# Redesigning an antibody Fv against ZapC

The target is cell division protein ZapC from Idiomarina loihiensis.

Target sequence: MESESHWLWLFNTESGKLSVKLSDTDVFDTPYKPSQLVNIHFNEQMMDIEDATTFQIVSETLEAYPADKMPCAPQNAALNATAWCRFGRPQMPQSWHFQKSDISEWPLERRLCELNSGFDQGLFLILDTDDEFATCLLLSEGMQLSAIKSLRQYHVIKVTLNRLLPATVDLALSAQSNWGQQLA

Starting Fv, numbered sequentially along each chain: VH: QVQLVQSGAEVKKPGASVKLSCKASGYTFTEYYINWVRQAPGKGLEWIARIYPGSGSTYYNEKFKGRATLTADKSTSTAYMQLSSLRSEDTAVYFCARDTPAYWLKGYFDYWGQGTTVTVSS VL: DIVMTQSPSSLSASVGDRVTITCKASQGIRSYVAWYQQKPGKAPKALIYSASYLQSGVPDRFTGSGSGTDFTLTISSLQPEDFADYFCQQHNSYPLTFGGGTKVEIK

This is the structural model for those sequences.
Amino acid sequence: MESESHWLWLFNTESGKLSVKLSDTDVFDTPYKPSQLVNIHFNEQMMDIEDATTFQIVSETLEAYPADKMPCAPQNAALNATAWCRFGRPQMPQSWHFQKSDISEWPLERRLCELNSGFDQGLFLILDTDDEFATCLLLSEGMQLSAIKSLRQYHVIKVTLNRLLPATVDLALSAQSNWGQQLA
Amino acid sequence: QVQLVQSGAEVKKPGASVKLSCKASGYTFTEYYINWVRQAPGKGLEWIARIYPGSGSTYYNEKFKGRATLTADKSTSTAYMQLSSLRSEDTAVYFCARDTPAYWLKGYFDYWGQGTTVTVSS
Amino acid sequence: DIVMTQSPSSLSASVGDRVTITCKASQGIRSYVAWYQQKPGKAPKALIYSASYLQSGVPDRFTGSGSGTDFTLTISSLQPEDFADYFCQQHNSYPLTFGGGTKVEIK
């Protein structure tokens, strides 16, 4: 995981597309529309150390999971997470789409969560929390929120902590780790 | 420039309580966690608890639950820790430390106060 | 609680030496390790977070590495100002826990 020190943010004002130039031949397009973004008044802009750090940590977090348990490529999720952390417009909470849980605080080690709309249950990366809210990026390919509304992969929603569910993949890894560490 | 300034040294008898302060400046006080960590003479570091001044939400190391109480005063940008039922083992330097706001960086202390020495002796 | 076992507890080295300090977690913590430097009578100073990322203003002779349970702090060419205590800390889960520390003494 090197190389993000030479990566560039690209913003095309005609198409409204935010992208990452990874090399002379590789450009990664984010799915975000200008209405979802702030601070996009540039054509090219270097990624700074904070961007590179976000990309690397998210990549490593997701790569620790078995590939068959993840609904996305870790690098793609990390690029979109980095883009949102840098340019995402602050979200109003939209907890009403999701069923409540009994959670009032969230363990630091749980970087992933699931949300249940009653129509679908999706896997999310937690981008940020305070003690009231979590900002969550959808890793699943799509998620129906209501009869007429859906959330697309890599799109972001903000919810109160009492909507978060433990990710199934974390429960499976915890059980596997306990078996591996229990001696006698 | 971020700065955490702690209250002065305290000498207490066993069974007493102490209330330590940590005044923050150079950043938005309500947007970062404040953690409390102690170091007994010649010993390592031990995490006590943290508070989010924005909401007042606290989380305590189980070892200190029931004895430590964290509060924050937004109007003065000051965090407090009260430790009750003091024992000689509580003799230590007590630090406050700032926690970064990014989720995957939480629990990492980028700035520390200068420390407050608490001595508990008969 | 995650126990962080740090070694050695002390070492003596000369200016210019390569110094290696290790830290082992009692269970997997991915890359969520920080390293701190503490000089006598002073508060700890942040060096490294998330196993390998340097805090702003830290010289690049400091390197962190490792993942899972085994982590290393390396000082590639020891300088007089590096004489200090060093602590690892996991930031994977609460309660946050520290290694026992390593005292680096200059001969």

Nothing here comes from a binding experiment: every structure and every effect is a computed prediction.

## The light-chain loops and heavy-chain positions

The first design combines H:L105F in CDR-H3, L:R30S in CDR-L1 and L:Y53T in CDR-L2 (H: and L: mark the heavy and light chains, and unprefixed residues belong to ZapC). The predicted effect is neutral. Neither this Fv nor the starting one settles into a reliable position on the target, so the start remains the incumbent, the best design so far.

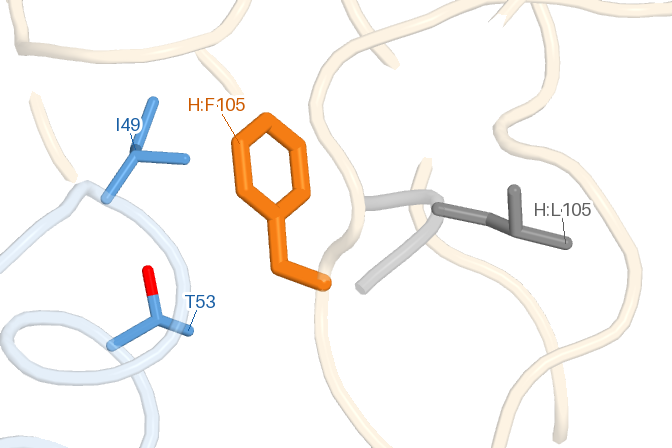
H:L105F near target I49 and T53, with the old binder overlaid on the new pose, the old side chain gray, the new one orange and target residues blue. Here and below, any dashes link polar atoms that lie close in one sampled model; the text counts only contacts that most of the models share.

The next design pairs L:R30S and L:Y53T with H:D99E, which lengthens an acidic side chain in CDR-H3. Predicted binding stays just as poor. The placement is still too uncertain to interpret, and nothing is kept.

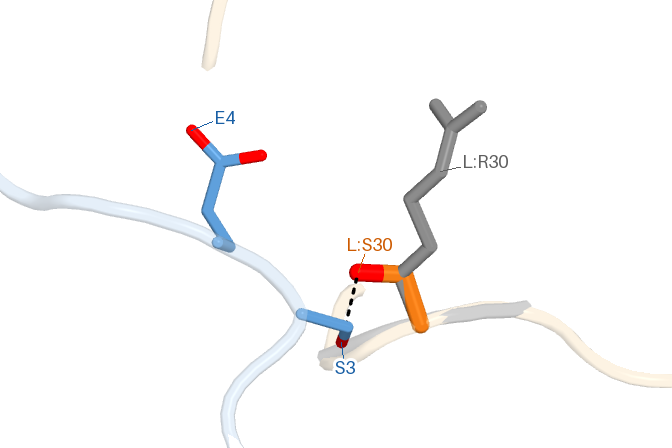
L:R30S with target S3 and E4, the old binder overlaid on the new pose.

L:R30S and L:Y53T now accompany the framework replacement H:K65Q. The predicted effect is strongly positive, and this design becomes the incumbent. A defined complex appears, in which L:T53 hydrogen-bonds to target T53 and L:S30 grazes E60, T61 and A64. Smaller side chains may let the light chain approach this helix. Yet both were present in the earlier designs, and H:Q65 makes no lasting contact, so the contacts do not explain why this particular combination succeeds.

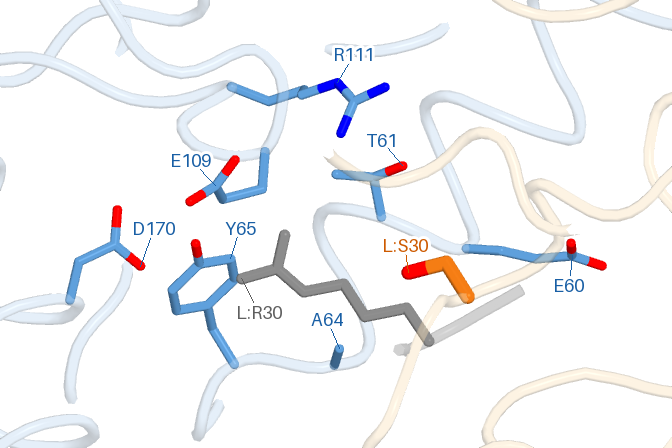
L:R30S with target residues including E60, T61 and A64.

The following design reverses the framework change with H:Q65K and adds L:S50A in CDR-L2 and L:Y94W in CDR-L3. It is predicted to strengthen binding, and all three replacements carry forward. L:A50 brushes T53 and I57 as the serine did, and L:W94 takes over the tyrosine's packing against L108.

The contacts change elsewhere. H:Y103 gains packing on L108 and a hydrogen bond from its backbone to R111, while H:W104 trades L127 for T61. Hydrogen bonds from H:K106 to the T129 backbone and from L:Y32 to T61 disappear. Alanine may suit the nonpolar I57 better than serine, though no replacement is isolated. The pose evidently survives without H:Q65.

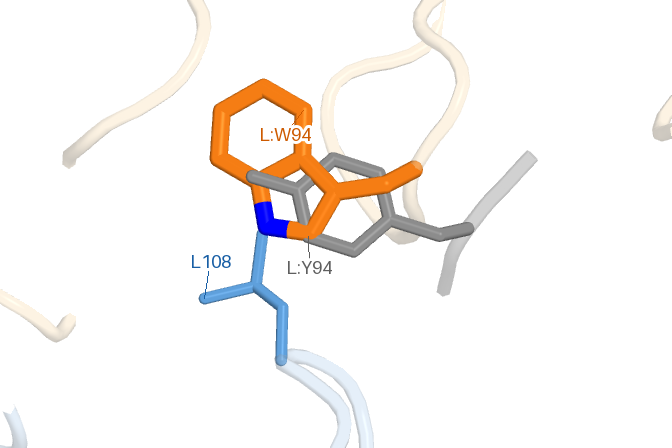
L:Y94W beside target L108.

## CDR-H3 and its light-chain neighbours

H:A102G removes a methyl group from CDR-H3, alongside the reversions L:A50S and L:W94Y. The predicted effect is negative, and the incumbent stands. Neither residue at H:102 holds a target contact and the reverted positions keep their partners, but the H:Y103 backbone loses its bond to R111. Glycine may loosen the loop, or the reversions may give back the earlier gain.

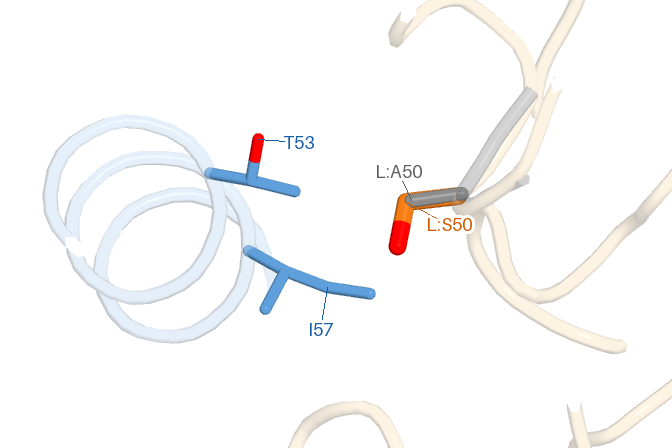
L:A50S beside target T53 and I57.

Combining H:G107D with L:A50S and L:W94Y is predicted to weaken binding greatly. The glycine has no stable contact, whereas the aspartate just reaches L108. H:Y103 and H:K106 both lose their packing on that leucine, and H:W104 exchanges I57 for L127. A carboxylate beside a hydrophobic residue, or the loss of glycine's backbone freedom, could disturb the loop.

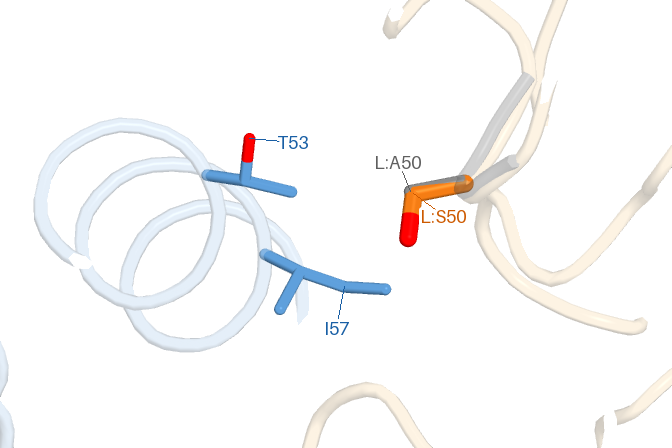
L:A50S with target helix residues T53 and I57.

Next comes H:W104F, again with L:A50S and L:W94Y, and the predicted effect is strongly negative. The tryptophan lies against I57, V58, T61, R111 and L125 and hydrogen-bonds to the I126 backbone. Phenylalanine keeps much of that packing, with L127 in place of T61, but has no ring NH to donate. H:Y103 also loses its bond to R111 and its packing on L127 and D128. New hydrogen bonds from H:Y33 to T129 and D131, and from the L:S50 backbone to Q56, apparently do not compensate.

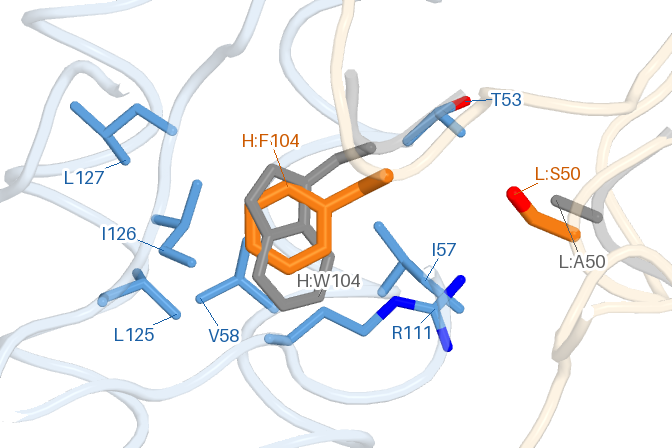
H:W104F and L:A50S with target residues including T53, I57, R111, L125 and I126.

With H:P101R, L:A50S and L:W94Y, predicted binding weakens sharply. The proline lightly touches D128, but arginine finds no steady partner despite its complementary charge. The Fv shifts, separating H:L105 from E50 and L:Y49 from target T53, and breaking the H:Y103 backbone bond to R111. Proline's value may lie in holding the loop's shape.

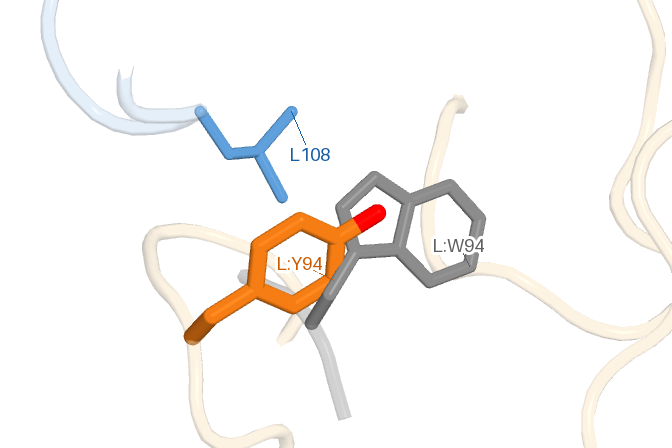
L:W94Y beside target L108.

Another design joins H:T100S to L:A50S and L:W94Y. It has a large negative predicted effect, so the incumbent again stays. Neither threonine nor serine engages the target steadily. However, H:Y103 loses its L108 packing and R111 bond and H:W104 leaves T61, while H:K106 bonds to T129 and L:Y32 to T61. This largely undoes the rearrangement seen when L:A50 and L:W94 arrived, so the reversions may contribute. Threonine's branched side chain may also brace the loop.

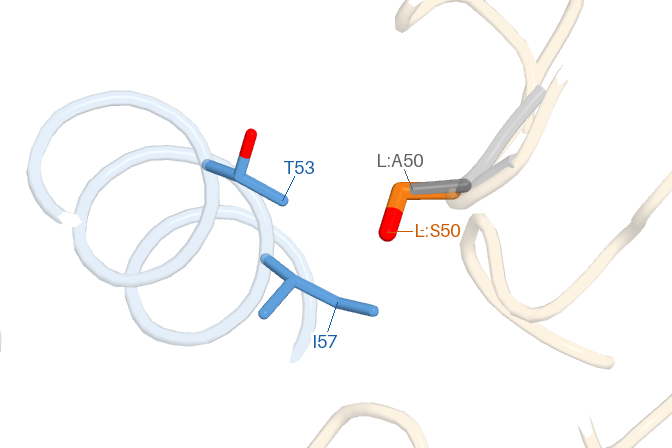
L:A50S next to target T53 and I57.

H:K106R and H:Y108W in CDR-H3 come together with L:W94Y. This design is predicted to strengthen binding and becomes the incumbent. Where lysine rested against L108, H:R106 forms a salt bridge with D128 and a hydrogen bond to the T129 backbone. Arginine's broad guanidinium group is well suited to engaging a carboxylate and a carbonyl at once. H:W108, like the tyrosine before it, has no persistent target contact, and L:Y94 still meets L108. Arginine is therefore the likeliest source of the gain, although it is not tested alone.

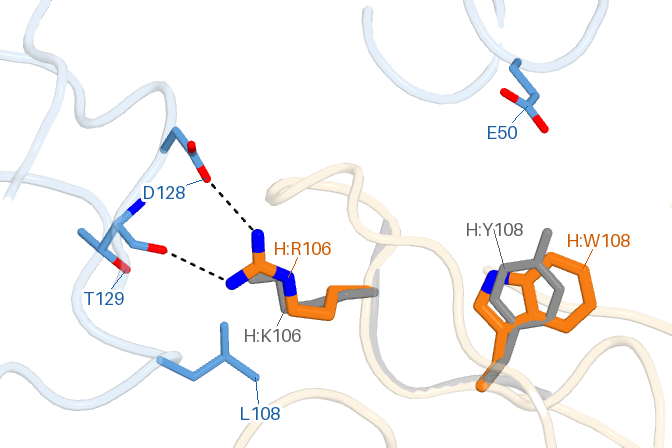
H:K106R and H:Y108W with target E50, L108, D128 and T129.

## The rim and centre of the interface

A design with H:Y52K and H:S57Y in CDR-H2 and L:L96Y in CDR-L3 leaves predicted binding about the same and is not adopted. H:52 has no steady contact either way. H:Y57 swaps serine's hydrogen bond to D131 for packing on D131 and E132, and L:Y96 newly reaches L108. These additions may be offset by the loss of the H:Y103 bond to R111 and of L:T53 packing on I49.

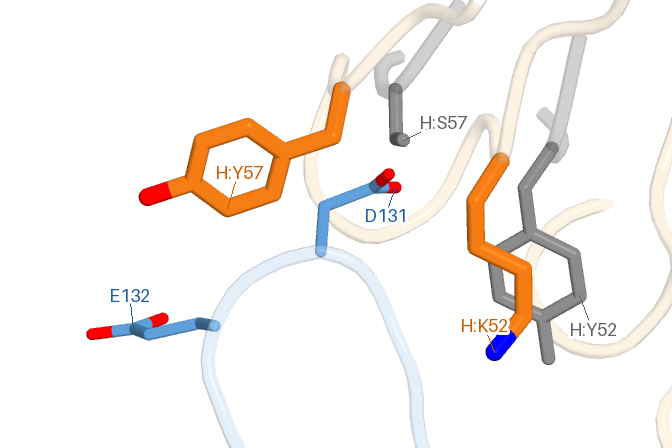
H:S57Y and H:Y52K with target D131 and E132.

The single replacement H:W104D is predicted to weaken binding severely. The Fv no longer has a dependable position on ZapC. Aspartate is short and charged, so it presumably cannot cover I57, V58 and L125 as tryptophan does, and would be costly to bury there. This time the loss can be assigned to one position.

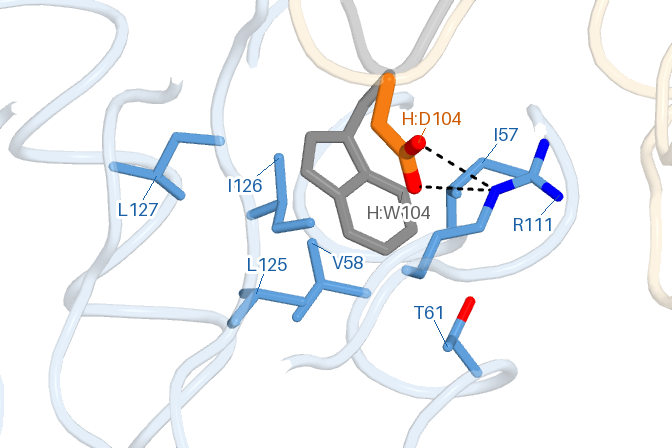
H:W104D with target residues including I57, V58, T61, L125 and I126.

The reversions H:R106K and H:W108Y are tried with L:H91Y in CDR-L3. Their joint predicted effect is strongly negative. Lysine keeps the T129 backbone bond and returns to L108, but the D128 salt bridge is gone. L:Y91 skims R111 as well as the histidine's neighbour, L108. Although L:Y32 and the L:N92 backbone gain bonds to T61 and R111 respectively, H:Y103 loses its R111 bond, and H:W104 loses both T61 and its bond to I126. Beyond the cost of the reversions, the larger ring at L:91 may displace CDR-H3.

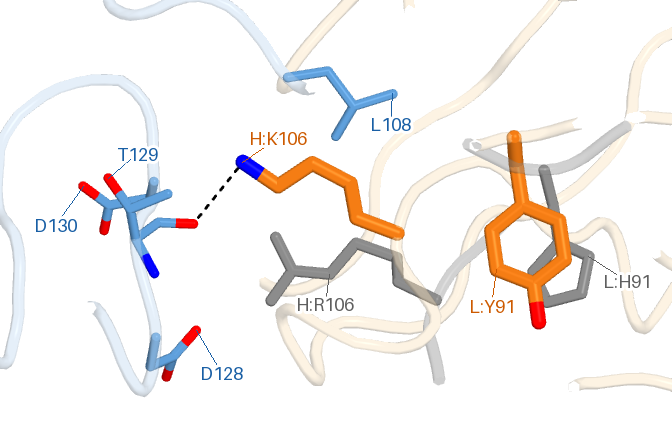
H:R106K and L:H91Y with target L108, D128, T129 and D130.

On its own, H:S57Y has an essentially neutral predicted effect, and serine stays. Tyrosine gives up the hydrogen bond to D131, lies against D131 and E132, and bonds to E132. The two arrangements seem to be an even trade.

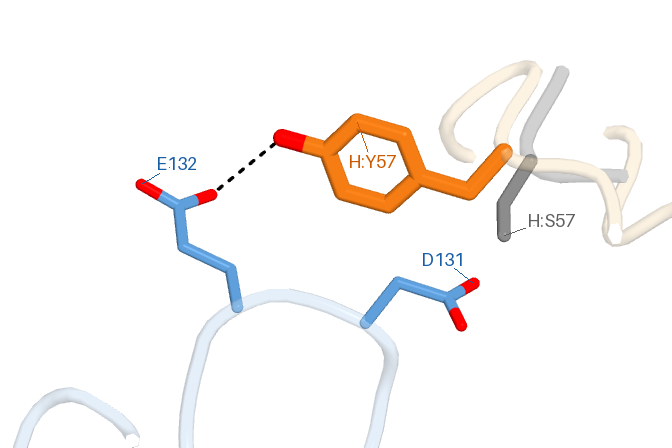
H:S57Y beside target D131 and E132.

H:A102R in CDR-H3 makes little difference to predicted binding and is not kept. Unlike alanine, arginine reaches the target, packing on E50 and forming salt bridges with E50 and D51. The cost of desolvating these charges and ordering a long side chain may cancel the attraction.

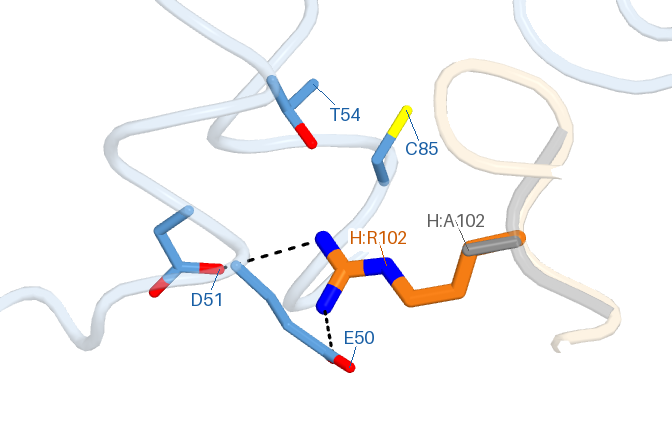
H:A102R with target E50, D51, T54 and C85.

## The whole interface

The best design carries H:K106R, H:Y108W, L:R30S, L:S50A and L:Y53T. It has a confidently modelled interface and is predicted to bind far more strongly than the start.

Final Fv: VH: QVQLVQSGAEVKKPGASVKLSCKASGYTFTEYYINWVRQAPGKGLEWIARIYPGSGSTYYNEKFKGRATLTADKSTSTAYMQLSSLRSEDTAVYFCARDTPAYWLRGWFDYWGQGTTVTVSS VL: DIVMTQSPSSLSASVGDRVTITCKASQGISSYVAWYQQKPGKAPKALIYAASTLQSGVPDRFTGSGSGTDFTLTISSLQPEDFADYFCQQHNSYPLTFGGGTKVEIK

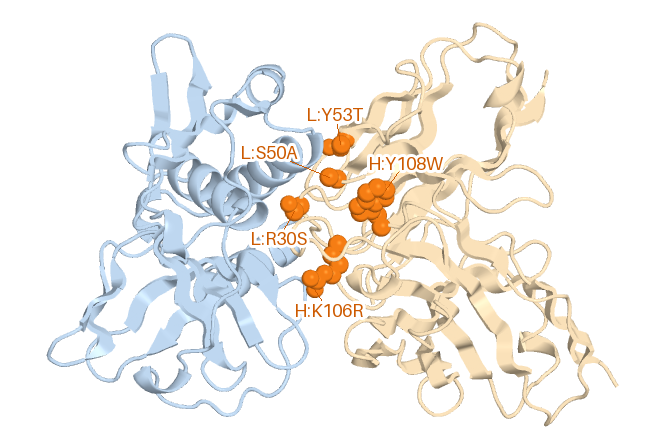
The final complex, with ZapC pale blue, the Fv pale orange and side chains that differ from the start as orange spheres.

The predictions favor an interface built around CDR-H3. The clearest preference is tryptophan at H:104, which covers the hydrophobic patch of I57, V58 and L125 while bonding to the I126 backbone. Beside it, tyrosine at H:103 spans L108, R111 and I126 through T129, leucine at H:105 rests on E50 and T53, and arginine at H:106 pairs with D128.

On the light chain, the favored designs have small residues at L:30, L:50 and L:53, facing the target helix, though these are only tested in combinations. L:S31 bonds to E60, L:Y32 engages I57 and R111, and L:S93 meets E109. Either tyrosine or tryptophan at L:94 can cover L108.

The predictions argue against aspartate at H:104 and, less directly, phenylalanine. H:T100S, H:P101R, H:A102G, H:G107D and L:H91Y also call for caution, although each is tried alongside reversions: residues with little target contact may still position those that carry the interface. New contacts from tyrosine at H:57 or arginine at H:102 are tolerated but bring no predicted gain.